Antibody Fv variants against ribosomal protein uL22

The target was the large ribosomal subunit protein uL22 of Ehrlichia ruminantium.

Target sequence: MSKVLVEAKGMGLRSTPYKLNLVADLIRGKPVSVAVMYLKFCKKKSARYISKVLKSAIANAQANYSVDVDNLYIKEVLVGKSFSLRRIHARARGKACRVYKHYGNVIIKLFERV

Starting design: VH: QVQLQESGPGLVKPSETLSLTCTVSGFSISNFVWHWVRQAPGKGLEWLGVIASPRFPRYNTPFTSRLTISVDTSKNQFSLKLSSVTAADTAVYYCARADLFYFDHWGQGTLVTVSS VL: EIVLTQSPDFQSVTPKEKVTITCRASQSIDDELHWYQQKPDQSPKLLIKHASTLASGIPSRFSGSGSGTDFTLTINSLEAEDAATYYCQQDEDLPPTFGQGTKLEIK

Folding the sequences together gives this model.
């Protein structure tokens, strides 16, 4: 059994928790090297956000523990709601339309497999 | 440690299919990302494609219609097939392992000549 | 697709001299640039990863620098075994691409 070695957080990401979680499912439980590939080939916007969070977690593991990337695995990817912003767009002749901007949070936890 | 070895025919006729196998030792192929790169004589390096085990191949755009990369996990091998070859496909073919897409392990390379 | 342009294409160099090779990217790649050495009839060998981090087993006379679009490989005191072709490679965006190569020869 391996404990969480490092974590990294992406807060206030401009994507819905649903969309973030779809991408997170691609990488849960994977070796870090495989996860990076899946994210690079995923065309969804959320993949860019999650890739940056994963890159931070890897860098933290290497800087703080000098671990071999070959031994890093994704323990958890936690997705949560951050906040939503309402915008009002002027549309046809005095009508206003509300547009929601959704923000989510992602936490990636890595562990070393010995 | 991790070692990669290319194998396959060194001579292929035009219009036929080039087929190579990379045998991986010292490491399980299932959990990592594997690439093919080639180098025409006297020329630079050209990335062909990648496969993440077991079923996630991706190809460089010029090769999408001709290139197939596959994995045989029971033999710890991954393979390249390039169809409809021409003299322009004459090159040394390398298999490589990437760590975060920089290539930290390379096979020794195998020359494939496309000639009548 | 990101184009990497190396300079010079070819350089003839006296042993013990300092050698500098540059790589310019067509768009920003942060620090996602890697350097390889390829001796005649050999496969490429990783020298430097992430612009400036020396790969395992590489002599300290090799160093790398740069970020964004402009990158440099430096050999501080050239040795005879350093005669080779050097390539830069980026992985910031797909497909991964290589520079055209810089060939170093001994005078």
């Amino acid at each position: 059994m391996s404990k969480v070695l490092v974590e990294a957080k992406g807060m206030g990401l401009r994507s819905t928790p649903y969309k973030l979680n779809l991408v997170a499912d691609l990488i849960r439980g994977k070796p870090v090297s495989v996860a990076v590939m899946y994210l690079k080939f995923c065309k969804k916007k959320s993949a860019r956000y999650i890739s940056k969070v994963l890159k931070s977690a890897i860098a933290n593991a290497q800087a703080n523990y000098s671990v071999d990337v070959d031994n890093l695995y994704i323990k958890e990817v936690l997705v949560g709601k951050s906040f939503s912003l309402r915008r009002i767009h002027a549309r046809a002749r005095g009508k206003a339309c509300r547009v929601y901007k959704h923000y989510g949070n992602v936490i990636i936890k890595l562990f070393e497999r010995v | 440690q991790v070692q990669l070895q290319e194998s396959g025919p060194g001579l292929v006729k035009p219009s036929e299919t080039l087929s190579l196998t990379c045998t991986v030792s010292g490491f399980s192929i299932s959990n990592f990302v594997w690439h093919w790169v080639r180098q025409a004589p006297g020329k630079g390096l050209e990335w062909l494609g990648v496969i993440a085990s077991p079923r996630f191949p991706r190809y460089n755009t010029p090769f999408t219609s001709r290139l197939t990369i596959s994995v045989d996990t029971s033999k710890n091998q991954f393979s390249l097939k390039l169809s409809s070859v021409t003299a322009a496909d004459t090159a040394v073919y390398y298999c490589a392992r990437a760590d975060l897409f920089y290539f930290d392990h390379w096979g020794q390379g195998t020359l494939v000549t496309v000639s009548s | 697709e990101i184009v990497l342009t190396q300079s010079p294409d070819f350089q003839s160099v006296t042993p013990k001299e300092k050698v500098t090779i540059t790589c310019r990217a067509s768009q920003s790649i942060d620090d996602e640039l890697h350097w390889y050495q390829q001796k005649p009839d050999q496969s490429p060998k990783l020298l430097i990863k992430h612009a400036s981090t020396l790969a395992s087993g590489i002599p300290s006379r090799f160093s790398g620098s740069g970020s964004g679009t402009d990158f440099t490989l430096t050999i501080n005191s050239l040795e005879a075994e350093d005669a080779a072709t050097y390539y830069c490679q980026q992985d910031e965006d797909l497909p991964p691409t290589f520079g055209q190569g810089t060939k170093l020869e001994i005078k």

The starting Fv sat on a mostly helical surface. Its heavy-chain loops covered target Val34, Val36, Met37, Tyr38 and Phe41 and reached the loop bearing target Val69 and Asp70, while acidic light-chain residues paired with target Lys40 and Lys55. Numbering runs sequentially along each chain. All structures and mutation effects were predicted by computer, not measured.

1. Heavy-chain Asn31→Ile gave a large predicted loss. The asparagine, in CDR-H1, had grazed target Pro31, Val34 and Tyr73. With isoleucine, the Fv could not be placed reliably, so no new contacts were available to explain the result. The starting design remained the working design.

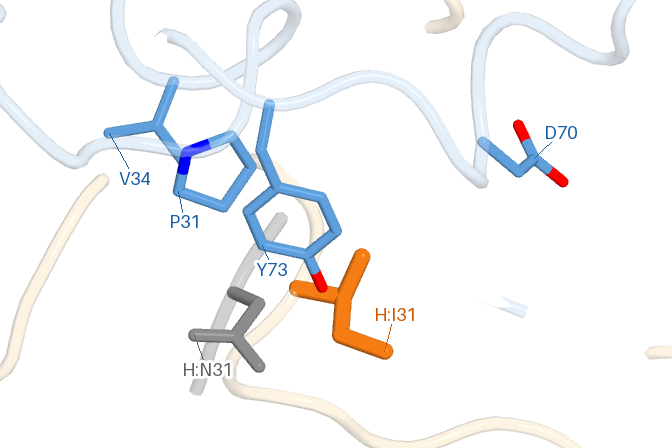
Heavy-chain Asn31→Ile, with the old side chain gray, the new one orange, and target Pro31, Val34, Asp70 and Tyr73 blue. Here and below, any dashes link polar atoms that lie close in one sampled model; the description keeps to bonds found in a majority of the models.

2. Heavy-chain Arg97→Asn with light-chain Glu92→Trp left the prediction essentially unchanged. The arginine's salt bridge to target Asp70 disappeared, as did the glutamate's faint contact with target Lys40, and neither replacement found a steady partner. That bridge seemed dispensable here, but the pair was not kept.

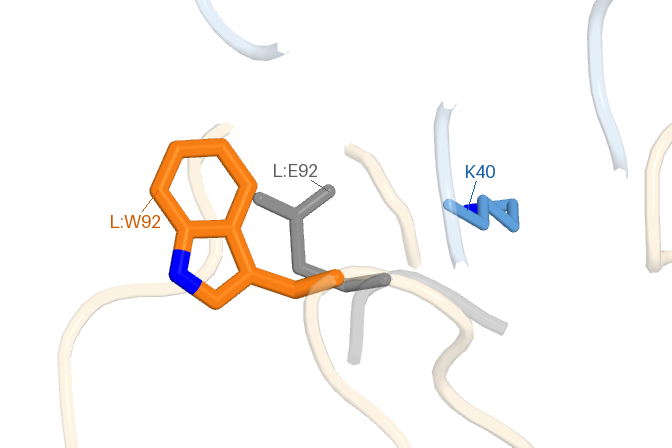
Light-chain Glu92→Trp beside target Lys40.

3. Heavy-chain Val33→Pro brought a predicted gain and entered the working design. This CDR-H1 position still lay against target Met37 but exchanged target Val34 for Ser33. Proline offers a compact nonpolar surface and restricts the backbone, which may have settled the loop against the helix despite a few contacts lost elsewhere.

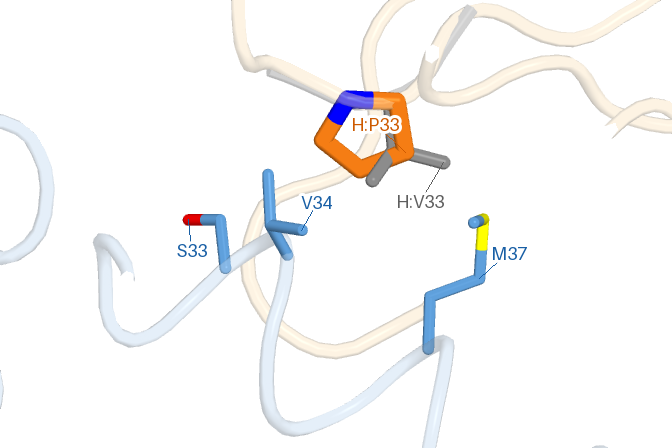
Heavy-chain Val33→Pro with target Ser33, Val34 and Met37.

4. Heavy-chain Asp99→Thr produced a predicted gain and was retained. The CDR-H3 aspartate had hydrogen-bonded to target Ser33 but lay near the like charges of target Asp68 and Asp70. Threonine kept the packing against target Val69 and hydrogen-bonded to Asp70, so relief of repulsion was a likely explanation. Light-chain Asp91 also regained a salt bridge to target Lys40.

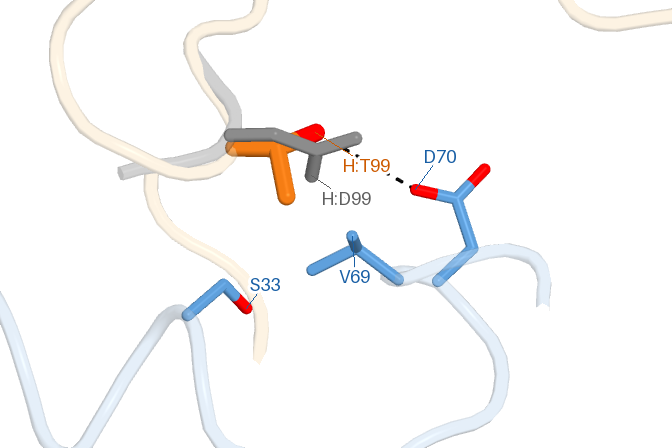
Heavy-chain Asp99→Thr with target Ser33, Val69 and Asp70.

5. Combining heavy-chain Asn31→Leu and Arg97→Asn caused a large predicted loss, and both were discarded. Leucine only brushed target Tyr73, replacing faint contacts with target Pro31 and Val34, while the salt bridge to target Asp70 dwindled to a marginal contact. Rounds 1 and 2 pointed toward the leucine as the cause, although this round did not isolate it.

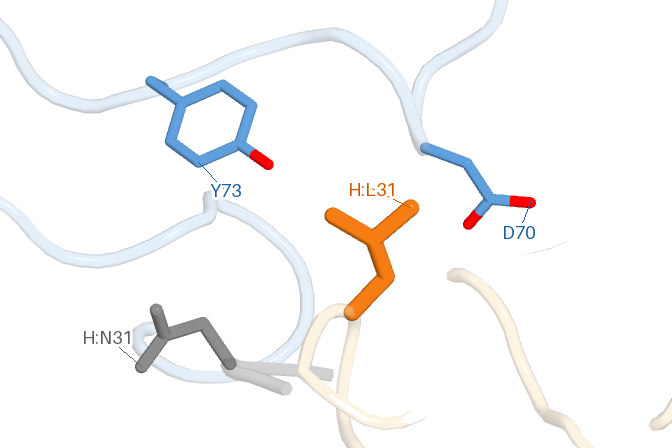
Heavy-chain Asn31→Leu near target Asp70 and Tyr73, with the old binder superimposed on the new pose.

6. Heavy-chain Ala98→Thr made no appreciable difference to the prediction and was set aside. Neither side chain held a steady target contact from this CDR-H3 position. Elsewhere, heavy-chain Ser53 gained a hydrogen bond to target Tyr38, and light-chain Asp91 lost its bridge to target Lys40.

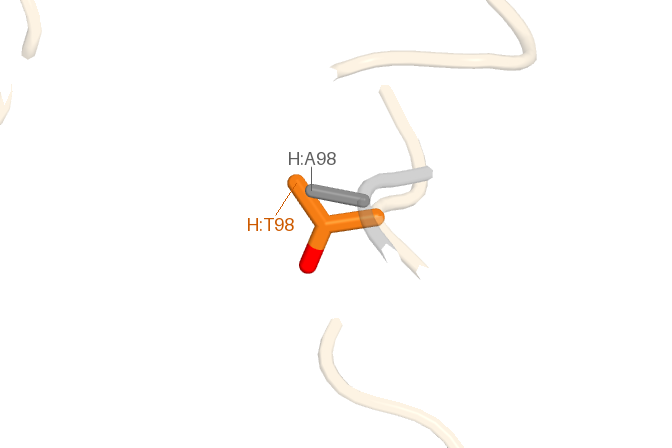
Heavy-chain Ala98→Thr, with no target residue near enough to draw.

7. Light-chain Asp31→Ser was predicted to be neutral, and the aspartate stayed. Serine gave up the CDR-L1 salt bridge to target Lys55. Exposed ion pairs often contribute little, and neighbouring light-chain Glu32 may have been partner enough for that lysine.

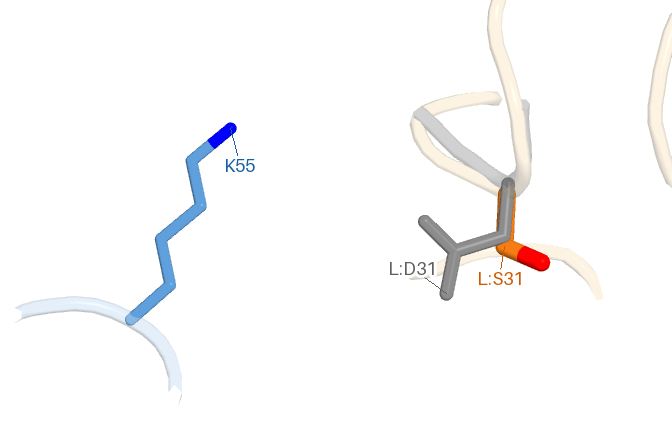
Light-chain Asp31→Ser beside target Lys55.

8. Heavy-chain Asn31→Asp with heavy-chain Arg58→Ser led to a predicted loss and was dropped. Aspartate traded faint contacts with target Pro31 and Val34 for a salt bridge to target Arg113. Serine, like arginine, met target Phe41, but heavy-chain Phe56 lost contact with target Met37. The new ion pair did not ensure a benefit, and neither mutation could be blamed alone.

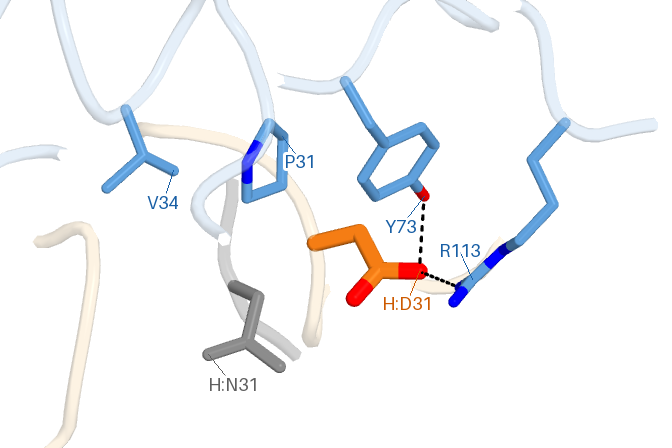
Heavy-chain Asn31→Asp with target Pro31, Val34, Tyr73 and Arg113.

9. Heavy-chain Phe101→Leu and light-chain Pro96→Phe together yielded a predicted gain, and both joined the working design. Leucine preserved the CDR-H3 contacts with target Met37 and Lys40 and added target Val36. In CDR-L3, phenylalanine reached target Met37, where proline had made no steady contact. The pair plausibly fitted the helix's nonpolar face more closely.

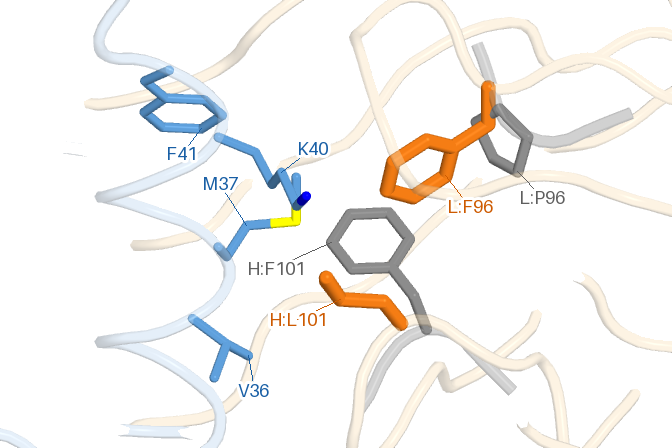
Heavy-chain Phe101→Leu and light-chain Pro96→Phe with target Val36, Met37, Lys40 and Phe41.

10. Heavy-chain Pro33→Trp resulted in a predicted loss, so proline stayed. Proline had rested on target Ser33, Val34 and Met37; tryptophan left Ser33, hydrogen-bonded to the Val34 backbone and extended to target Tyr38 and Phe41. However, heavy-chain Phe27 and Phe32 both lost target Asp70, suggesting that the bulky ring displaced the rest of CDR-H1.

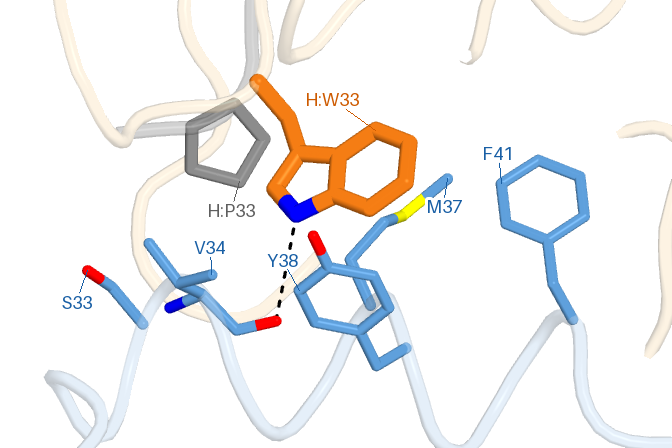
Heavy-chain Pro33→Trp with target Ser33, Val34, Met37, Tyr38 and Phe41.

11. With heavy-chain Phe32→His and light-chain Asp91→Glu, the prediction held level, and neither was kept. Histidine replaced packing against target Ser33 and Asp70 with a hydrogen bond to Ser33. Glutamate retained a backbone hydrogen bond to target Lys40 and paired with target Lys55, which light-chain Asp31 released. Further salt bridges to target Lys40 and Lys43 brought no evident net benefit.

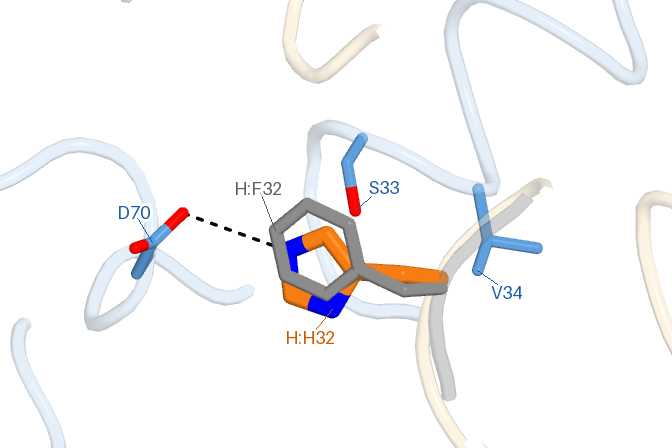
Heavy-chain Phe32→His with target Ser33, Val34 and Asp70.

12. Heavy-chain Ser30→Arg registered neither a predicted gain nor a loss and was left out. This CDR-H1 position lacked steady target contact in both forms, consistent with its tolerance of a longer, charged side chain.

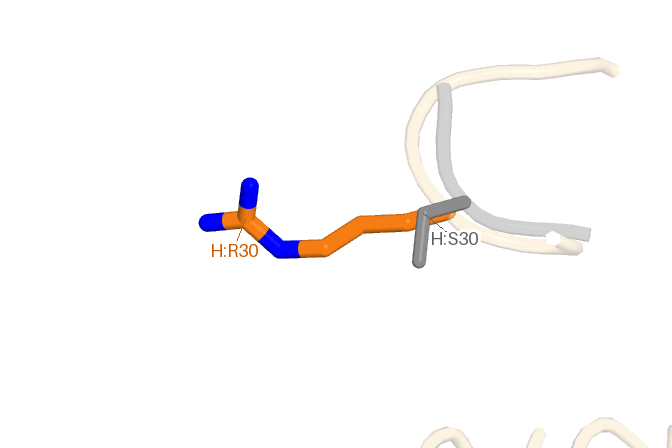
Heavy-chain Ser30→Arg, with no target residue within drawing range.

13. Light-chain Phe96→Val incurred a predicted loss, and phenylalanine was retained. Valine failed to maintain the contact with target Met37, and light-chain Leu94 also lost that methionine. This single mutation supported a contribution from the aromatic ring in round 9, probably through its reach.

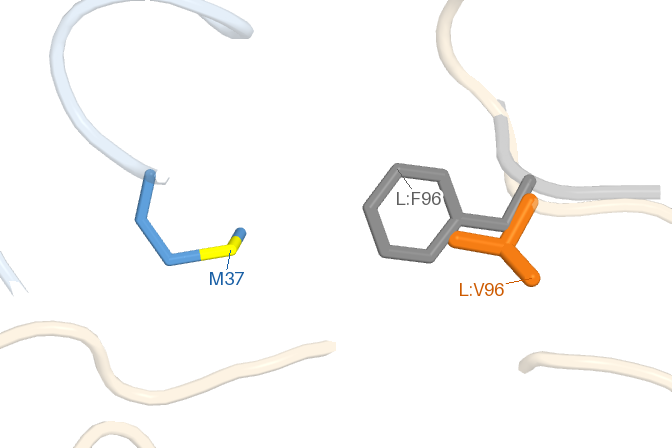
Light-chain Phe96→Val beside target Met37.

14. Heavy-chain Phe32→Asn plus heavy-chain Arg58→Tyr left the prediction much as it was, and the working design stood. Asparagine, like histidine earlier, exchanged packing against target Ser33 and Asp70 for a hydrogen bond to Ser33. Tyrosine took over the arginine's contact with target Phe41.

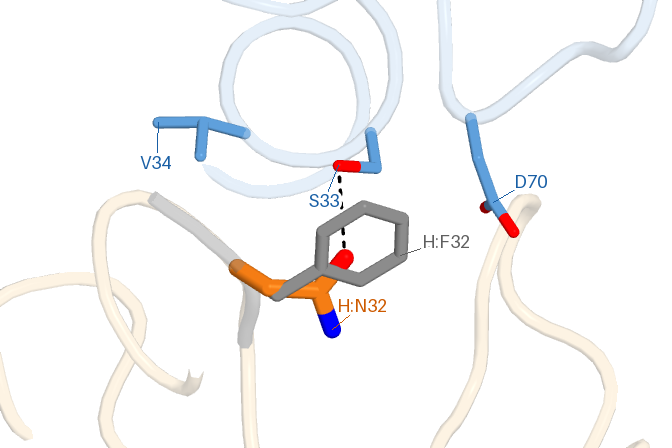
Heavy-chain Phe32→Asn with target Ser33, Val34 and Asp70.

15. Heavy-chain Phe56→Gly and Ala98→Thr delivered a predicted gain and were carried forward. Glycine surrendered the ring's packing against target Tyr38 and Phe41, only skimming the latter, while threonine newly grazed target Ser33 and Met37. Heavy-chain Ala52 and Ser53 now made backbone hydrogen bonds to target Tyr38, and heavy-chain Arg55 lay against it. Glycine may have let CDR-H2 settle closer. Threonine alone had been neutral in an earlier design, but a contribution here could not be excluded.

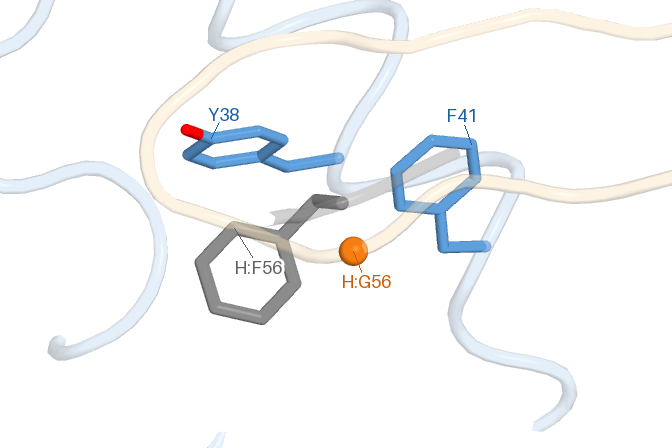
Heavy-chain Phe56→Gly with target Tyr38 and Phe41.

16. Heavy-chain Arg58→Glu had no clear predicted effect and was not adopted. Both side chains rested against target Phe41, suggesting that this CDR-H2 contact depended little on charge.

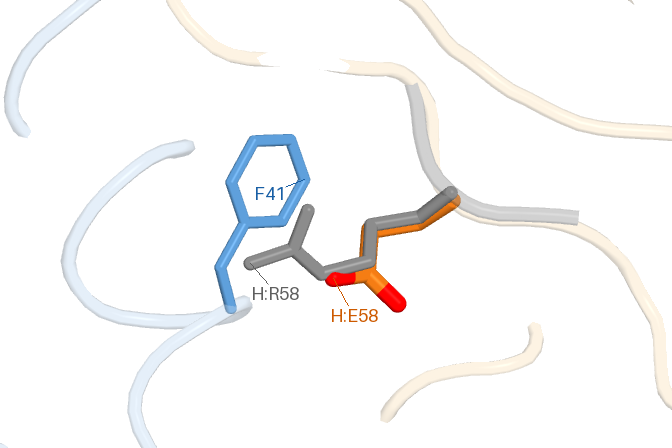
Heavy-chain Arg58→Glu beside target Phe41.

17. Heavy-chain Phe32→Met with heavy-chain Ala52→Asp gave a large predicted loss and was rejected. Methionine kept target Ser33 but lost Asp70, and aspartate lost the alanine's packing and backbone hydrogen bond to target Tyr38. Neighbouring CDR-H2 contacts with target Tyr38 and Phe41 also vanished. A charge beside this aromatic patch was the likelier cause, since other replacements of heavy-chain Phe32 had been tolerated, but the mutations were not tested separately.

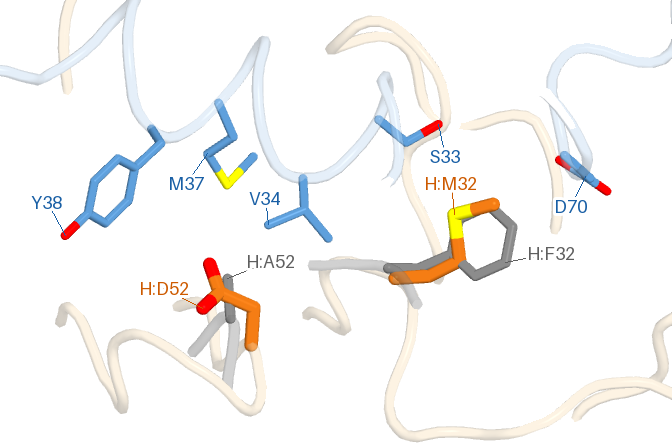
Heavy-chain Phe32→Met and Ala52→Asp with target Ser33, Val34, Met37, Tyr38 and Asp70.

The working design from round 15 ranked highest, with a confidently modelled interface and a large predicted gain over the start. It carried heavy-chain Val33→Pro, Phe56→Gly, Ala98→Thr, Asp99→Thr and Phe101→Leu, together with light-chain Pro96→Phe.

Final design: VH: QVQLQESGPGLVKPSETLSLTCTVSGFSISNFPWHWVRQAPGKGLEWLGVIASPRGPRYNTPFTSRLTISVDTSKNQFSLKLSSVTAADTAVYYCARTTLLYFDHWGQGTLVTVSS VL: EIVLTQSPDFQSVTPKEKVTITCRASQSIDDELHWYQQKPDQSPKLLIKHASTLASGIPSRFSGSGSGTDFTLTINSLEAEDAATYYCQQDEDLPFTFGQGTKLEIK

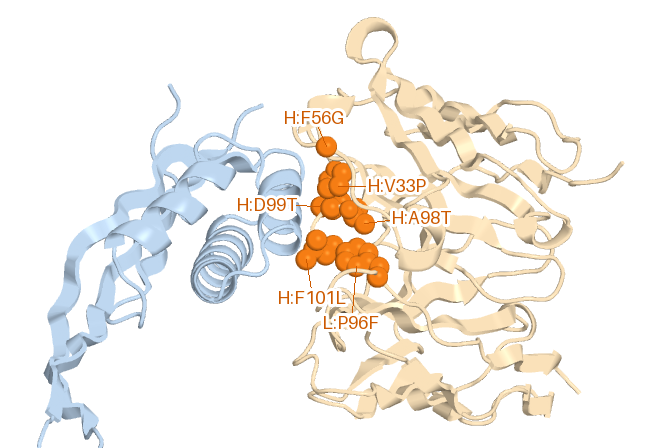
The final complex, with the target pale blue, the binder pale orange, and side chains that differ from the start as orange spheres.

The predictions favored close nonpolar packing around target Met37, supplied by compact heavy-chain Pro33, aliphatic heavy-chain Leu101 and aromatic light-chain Phe96. At target Tyr38 and Phe41, they favored a CDR-H2 with small residues at heavy-chain positions 52 and 56 and backbone hydrogen bonds to the tyrosine, although that evidence came from paired mutations. Beside target Asp68 and Asp70, neutral threonine was preferred to aspartate at heavy-chain position 99. Acidic light-chain residues complemented target Lys43, Arg48 and Lys55, though individual salt bridges seemed to matter little.

The predictions disfavored tryptophan's bulk at heavy-chain position 33, a short side chain at light-chain position 96 and, probably, an acid at heavy-chain position 52. Heavy-chain positions 30, 32 and 58 accepted some variation, whereas every design that replaced heavy-chain Asn31 showed a predicted loss, a sensitivity its sparse contacts did not explain.